# Side-chain replacements in a minibinder against a NifU C-terminal domain

A proline at the junction of a cysteine-bearing loop and a helix marks the site studied here. The target is a bacterial NIF system FeS cluster assembly NifU C-terminal domain-containing protein, and the binder is a helical design of 64 residues.

Target sequence: MAIARRVEEALSDVRRALVADGYELAVQDLPGGTLRIQIEAGPQACAECLVPKEVMLEILRASLDGLFHVGTLELLYPGDVSQMNGGDHA

Starting binder sequence: QSIMEHVRLFREAVGEPLPKSKEEMVEYLERLGREGKNSPEEIKNAAITLLIIYMEFKREKANN

The predicted pose of the binder on its target:
């Protein structure tokens, strides 16, 4: 399914704005129909420049309107990383 | 588009040159969707304009 490509196209302007301030935007299509959008601060990110998370969520909902399912959107801001579950415990 | 054009579009949409608070920004975006006067494309453009304007002004404050 090409949902990630359509989402990437829909989010191109958001990504461009984030990159200009040193942030990265990653998209993950998770099992169960959840779209995870993760924003990470790069080494030169402007620490106070990012909109409040609730505002970003609304911006993303507007950008993704008409796609798969806007209501199953999971947004992660810098520091909200998923914990790595070790399947290889050495 | 230039900063002046983004500010102009935001001002037309919100009635203020700059967003004042998180709640005002969320309410603005939710209101656009509720009113039914705006196409999905117009709502998306307003949201992108808000993002750009906010981040540019925060960058200017952080640097100056």

All structures and binding outcomes below are computational estimates, and none has been measured.

The proline is target Pro52. Along with target Val14, Leu18, Val51, Val55, Met56 and Ile59, it forms a nonpolar surface bordered by acidic residues, including Asp21, Glu54 and Glu58. The binder meets this surface with its second and third helices. Each round applies replacements to the baseline, the best design up to that point, and is compared with it.

## Round 1: M25A/G33M

Following M25A/G33M, predicted binding to the target is greatly reduced. In the baseline, binder Met25 rests against target Pro52 and Val55, while binder Gly33 makes no steady contact. The pair shortens one nonpolar side chain and adds another further along the second helix. The variant cannot be placed reliably, so neither effect can be traced, and the baseline stands.

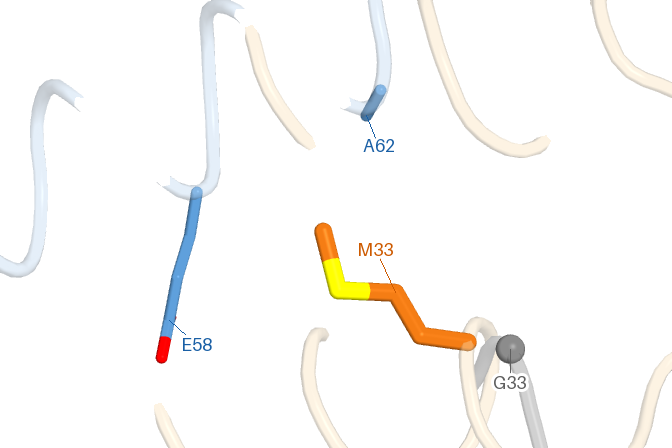
G33M near target Glu58 and Ala62, with the old side chain in gray, the new one in orange and target residues in blue. In every panel, a dashed line is a polar contact in that particular model; the text goes by what most predictions agree on, which may be fewer bonds.

## Round 2: K22L/L51E

The K22L/L51E variant's predicted grip on the target is far looser than before. Binder Leu51 ordinarily sits among target Val14, Ala17, Val51, Met56 and Ile59, where burying a glutamate's charge would probably be costly. Binder Lys22, which lies against target Pro52 and Glu54, also loses its charge. No dependable binding arrangement emerges, and both replacements are dropped.

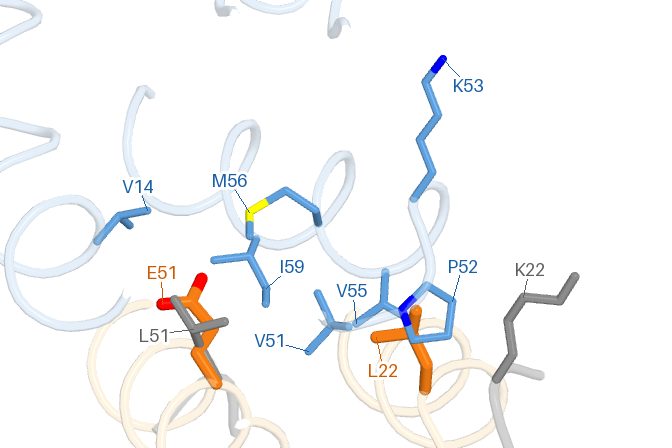
L51E and K22L laid onto the baseline pose, with target Val14, Val51, Pro52, Met56 and Ile59.

## Round 3: L29I/M55E

With L29I/M55E, the binder appears in the model to bind much less tightly. Binder Met55 touches target Leu18 and Asp21, so a glutamate here would face both a nonpolar side chain and a like charge. L29I adds branching near the backbone where the binder meets target Glu58. Either could matter, since the new contacts are uncertain, and neither is kept.

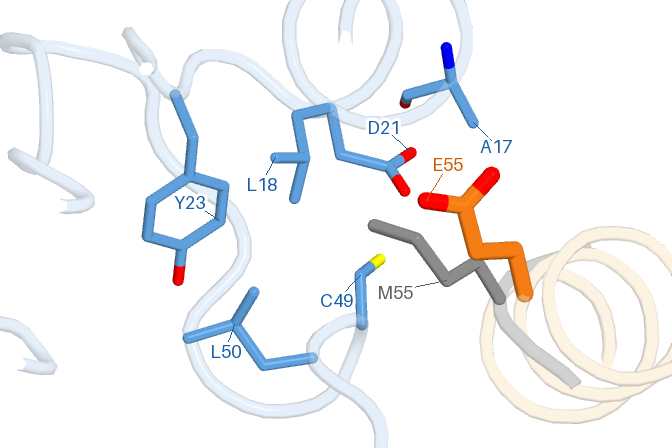
M55E near target Ala17, Leu18 and Asp21.

## Round 4: K22I/V26A/A47Y/I48A

The K22I/V26A/A47Y/I48A variant is scored against the baseline, and its predicted binding is judged far worse. Two replacements trim nonpolar side chains: binder Val26 against target Glu54, Val55 and Glu58, and binder Ile48 against target Asp13 and Val14. Binder Lys22 loses its charge, and a tyrosine may be too large where binder Ala47 meets target Ile59. The variant finds no settled position and is discarded.

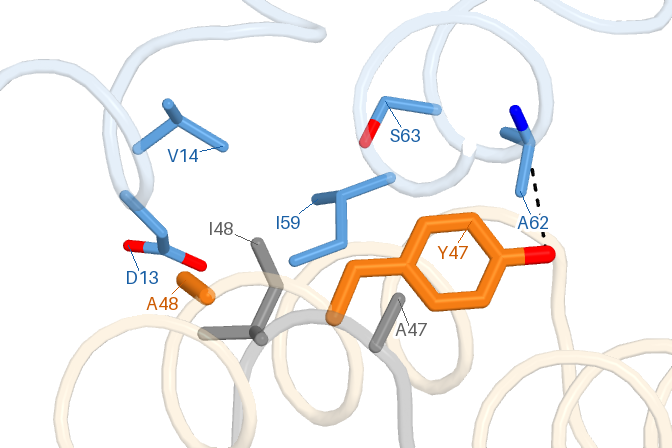
I48A and A47Y near target Asp13, Val14 and Ile59.

## Round 5: A47Y/Y54M

Following A47Y/Y54M, modelled binding falls sharply. Binder Tyr54 covers target Leu50, Val51 and Pro52, and methionine keeps a nonpolar surface there without the ring. The variant cannot be positioned with confidence. A47Y is now common to two large losses, which suggests crowding against target Ile59 without proving it. The baseline is unchanged.

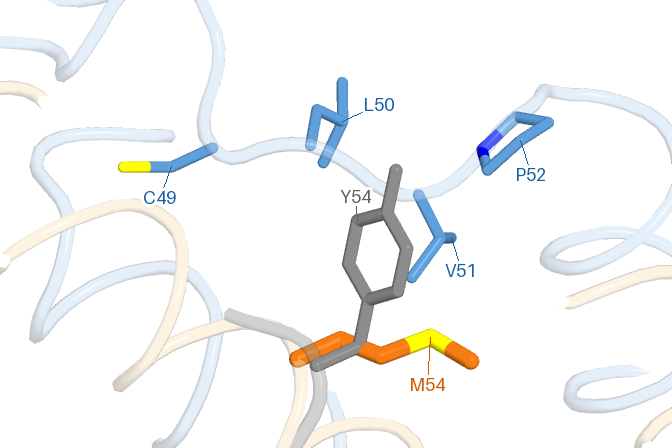
Y54M laid onto the baseline pose beside target Leu50, Val51 and Pro52.

## Round 6: R59Y/A62I

The R59Y/A62I variant's computed grip is much weaker than the baseline's. Binder Arg59 forms a salt bridge with target Asp21, which tyrosine cannot reproduce. Binder Ala62 only grazes target Cys46, and isoleucine adds bulk there. The lost charge pair is a plausible cause, although no reliable complex is available to check it. Both replacements are set aside.

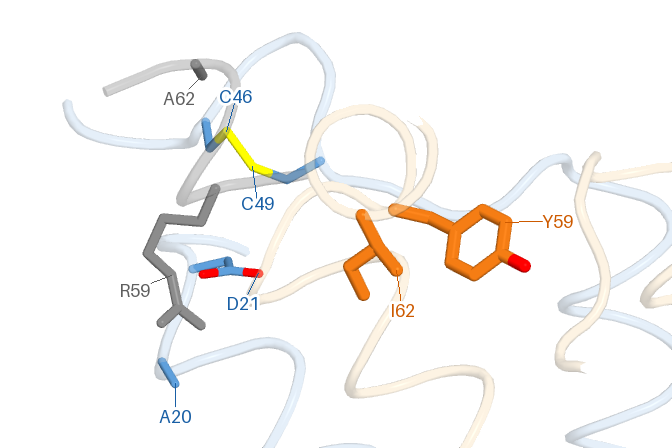
R59Y and A62I laid onto the baseline pose near target Asp21, Cys46 and Cys49.

## Round 7: K22L/M25W/V26F/M55Y

With K22L/M25W/V26F/M55Y, the binder is predicted to bind far less tightly. Aromatic rings replace binder Met25 and Val26, both against target Val55, and binder Met55, against target Leu18 and Asp21. Binder Lys22 again loses its charge. The added bulk may hold the helices off the target, but the placement is too uncertain to tell. None is retained.

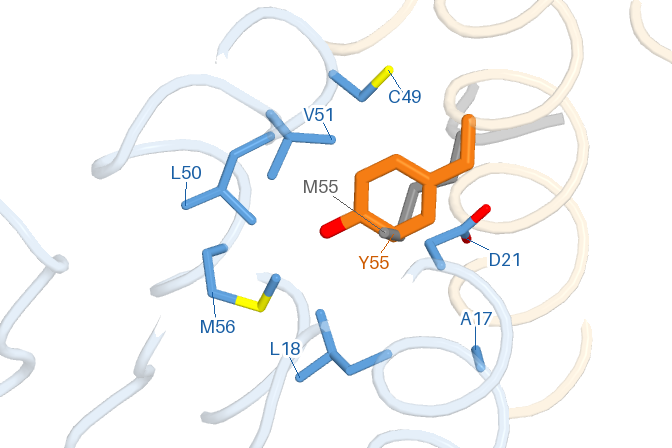
M55Y near target Leu18, Asp21, Leu50 and Val51.

## Round 8: R8K/M25E/I48V/K58R

When R8K/M25E/I48V/K58R is compared with the baseline, its predicted binding is worse. M25E brings a charge to nonpolar target Pro52 and Val55, the most obvious mismatch. I48V shortens the side chain against target Asp13 and Val14. K58R keeps a positive charge beside target Glu48 and Cys49, and binder position 8 has no steady contact. The complex is again poorly defined, and the set is dropped.

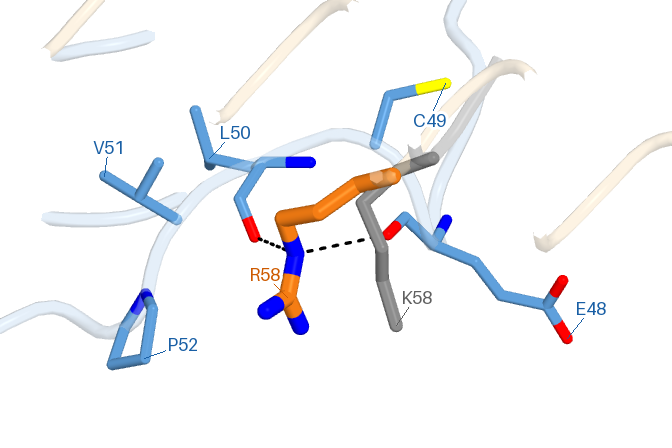
K58R beside the target loop from Glu48 to Pro52.

## Round 9: K22Y/I43V/K44N/R59Y

Following K22Y/I43V/K44N/R59Y, predicted binding is heavily reduced. The binder gives up three positive side chains: Lys22 near target Glu54, Lys44 hydrogen-bonded to the backbone of target Ala10, and Arg59 paired with target Asp21. I43V trims a marginal contact with target Ala62. Losing positive charge probably suits this acid-rimmed site poorly, though no trustworthy model shows it. The baseline stands.

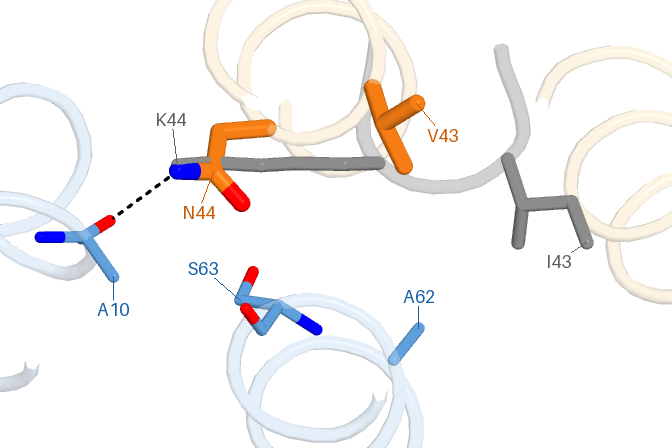
K44N and I43V near target Ala10, Ala62 and Ser63.

## Round 10: G33R/I52K

The G33R/I52K variant's predicted grip is tighter than before. Where glycine made no steady contact, binder Arg33 forms a salt bridge with target Glu58. Binder Lys52 only brushes target Ala17, as isoleucine did. Contact with target Leu50 passes from binder Tyr54 to Met55, and binder Val26 loses target Glu58. The new salt bridge is the likeliest contributor, though it is not tested alone. This variant becomes the baseline.

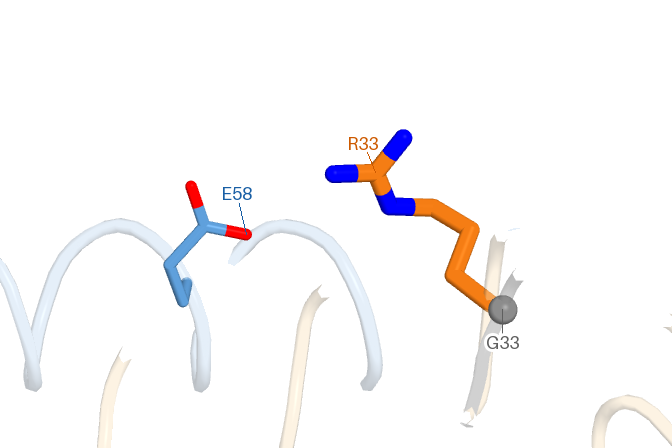
G33R beside target Glu58.

## Round 11: M25A/E30Q/Y54M/K58R

With M25A/E30Q/Y54M/K58R, the modelled binder appears to bind more tightly. Binder Gln30 hydrogen-bonds to target Glu58, replacing a close approach of like charges. Binder Arg58 hydrogen-bonds to the backbone of target Glu48 and Leu50 and lies along Cys49 to Val51, where lysine touched only Cys49. Binder Met54 keeps target Val51 and exchanges Pro52 for Val55, while binder Ala25 keeps only target Val55. Binder Arg33 moves its salt bridge to target Asp65.

All four are carried forward and share the credit. M25A, Y54M and K58R each appeared in an earlier losing variant, so a combination's loss need not count against every member.

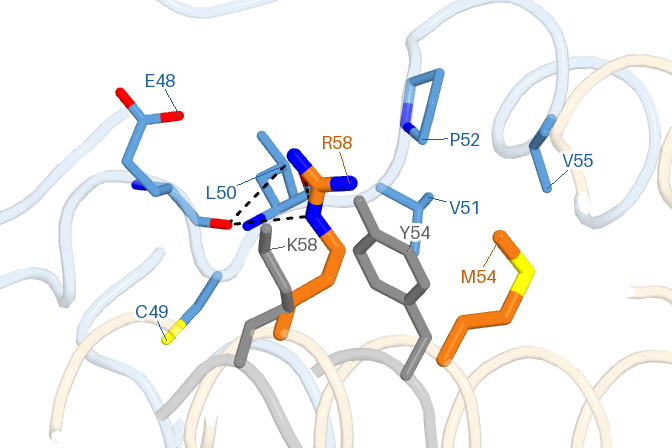
K58R and Y54M with target Glu48 to Pro52 and Val55.

## Round 12: E42D/M54Y

Scored against the new baseline, E42D/M54Y is predicted to bind worse. Binder position 42 makes no steady contact with either side chain. The restored binder Tyr54 touches target Val51 but lacks methionine's contact with Val55. A flexible chain may fit this surface better than a rigid ring in the current design, although E42D could also contribute. Neither is kept.

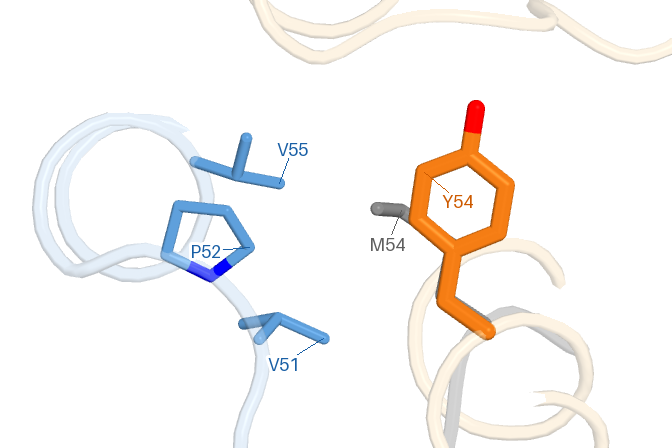
M54Y near target Val51, Pro52 and Val55.

## Round 13: E12K/N64Q

Following E12K/N64Q, computed binding is enhanced. Neither binder position, in the first helix and at the chain's end, contacts the target steadily before or after. Binder Arg33 regains its salt bridge with target Glu58. A more positive binder might suit the acidic site, but direct contacts at the replaced positions do not explain the gain. Both join the baseline.

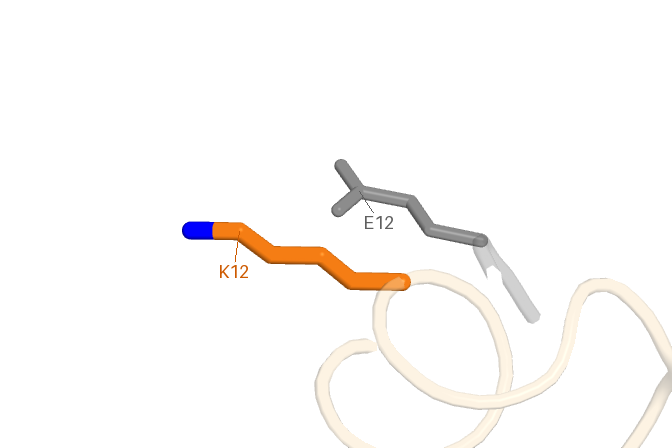
E12K, with no target residue close enough to be drawn.

## Round 14: R33K/M54Y

The R33K/M54Y variant's predicted grip is far looser. Binder Arg33 pairs with target Glu58 and rests against Ala62 and Arg61, despite the latter's like charge. Lysine merely skims target Arg61 and Asp65. Binder Tyr54 again misses target Val55, and binder Ile43 loses target Ala62 and Asp65. The drop exceeds that of round 12, which shares M54Y, suggesting that arginine's reach and broad charged group matter at position 33. The baseline is retained.

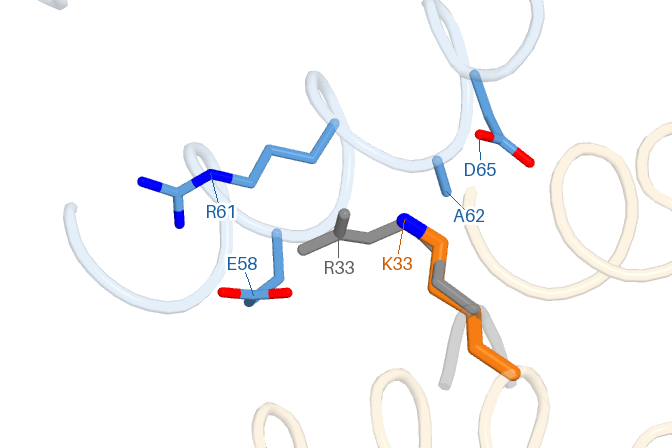
R33K near target Glu58, Arg61, Ala62 and Asp65.

## Round 15: Y28L/N38H/I43V/T49S

With Y28L/N38H/I43V/T49S, the binder is expected to bind more tightly. Binder positions 28, 38 and 49 have no steady target contacts, and binder Val43 only grazes target Ala62, where isoleucine met both Ala62 and Asp65. Binder Lys44 recovers its hydrogen bond to the backbone of target Ala10, and binder Arg58 trades target Leu50 for Pro52. The helices may settle differently, but the contacts offer no clear explanation. All four are adopted.

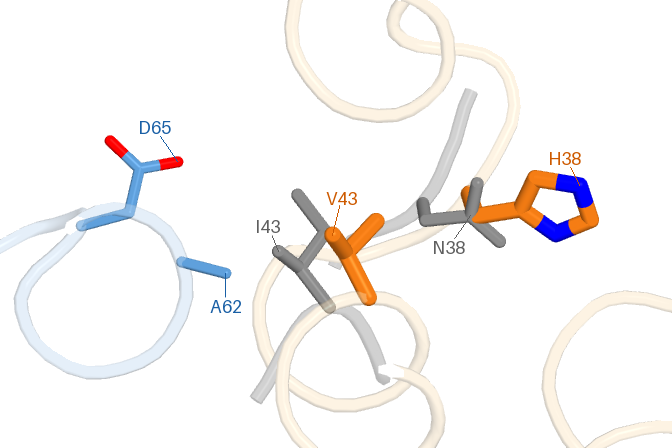
I43V and N38H, with target Ala62 and Asp65.

## Round 16: H6L/E23L

The H6L/E23L variant's predicted binding is judged about equivalent to the baseline's. Neither new leucine contacts the target steadily, nor did the residues they replace. Binder Lys22 gains a contact with target Val55, without evident benefit. The baseline stays as it is.

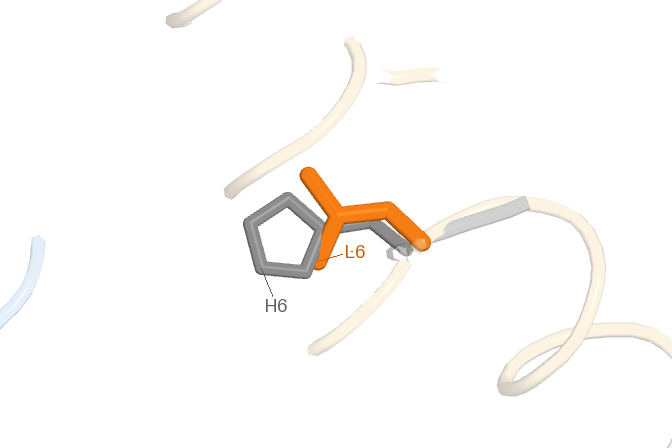
H6L, with no target residue near enough to be shown.

## Round 17: Q30K/P40V/A47T/R59M

Following Q30K/P40V/A47T/R59M, predicted binding is reduced. Binder Lys30 still touches target Glu58 but lacks glutamine's hydrogen bond, and binder Met59 touches target Asp21 without arginine's salt bridge. Binder Thr47 keeps target Ile59, and binder Val40 meets target Gly66. Binder Met55 gains target Tyr23 and Leu50, while binder Leu51 loses target Val14. The lost polar interactions plausibly outweigh the added contacts, and the set is dropped.

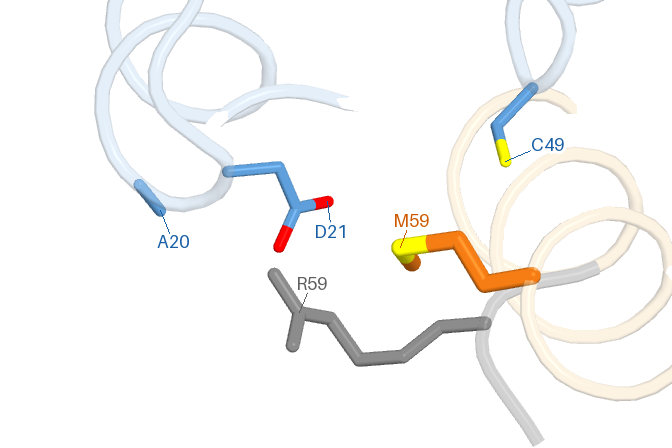
R59M near target Ala20, Asp21 and Cys49.

## Round 18: K22Y/A25I/L51I/R58M

The K22Y/A25I/L51I/R58M variant's modelled grip is looser than before. Binder Tyr22 covers target Val51, Pro52 and Val55 but forfeits lysine's salt bridge with Glu54. Binder Ile25, though larger than alanine, only skims target Val55. Binder Ile51 keeps target Met56 and Ile59 but loses Val14, Ala17 and Val51, suggesting that shape matters even between isomers. Binder Met58 retains only target Cys49, and binder Met54 loses target Val51 and Val55. None is carried forward.

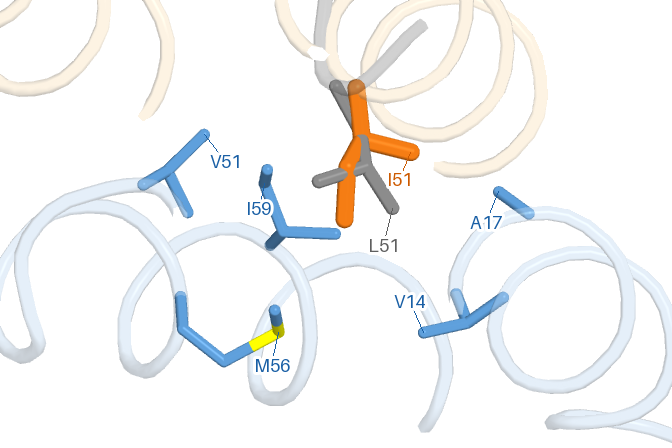
L51I among target Val14, Ala17, Val51, Met56 and Ile59.

## The final design

The best design is the round 15 variant, which combines the replacements of rounds 10, 11, 13 and 15. Its interface is modelled with confidence, and it is predicted to bind far better than the starting design.

Final binder sequence: QSIMEHVRLFRKAVGEPLPKSKEEAVELLQRLRREGKHSPEEVKNAAISLLKIMMEFRREKANQ

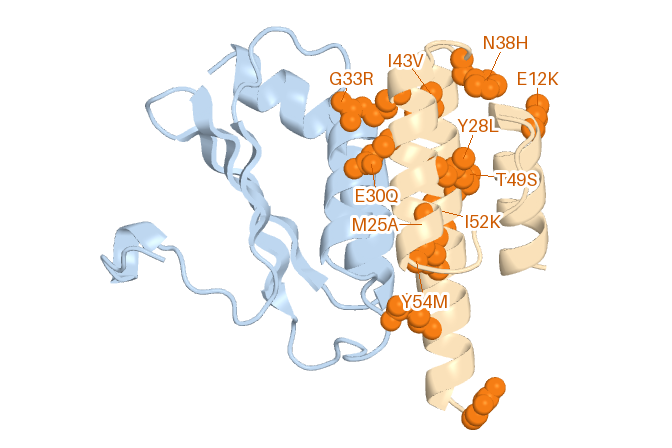
The final complex, with the target in pale blue, the binder in pale orange and side chains that differ from the start as orange spheres.

## What the predictions favor

Because replacements are tested in groups, these preferences are inferences. At the center, the predictions favor moderately sized nonpolar side chains on the binder: Leu51 among target Val14, Val51, Met56 and Ile59, with Ile48 against target Val14, Met55 against target Leu18, and Met54 across target Val51 and Val55. Binder Val26 and Leu29 line the target helix around Val55 and Glu58. Alanine suffices at binder position 25 and is favored at position 47, against target Ile59.

At the rim, they favor polar and positive partners. Binder Lys22 pairs with target Glu54 and binder Arg59 with target Asp21. Binder Gln30 hydrogen-bonds to target Glu58, and binder Lys44 to the backbone of target Ala10. Arginine suits binder position 58, along the target's cysteine-bearing loop, and position 33, although the latter's salt bridge comes and goes and the final model shows it against target Arg61 and Ala62.

The predictions disfavor acidic side chains at binder positions 25, 51 and 55, aromatic bulk at positions 25, 26, 47, 54 and 55, isoleucine at position 51, and loss of the positive charge at positions 22 and 59.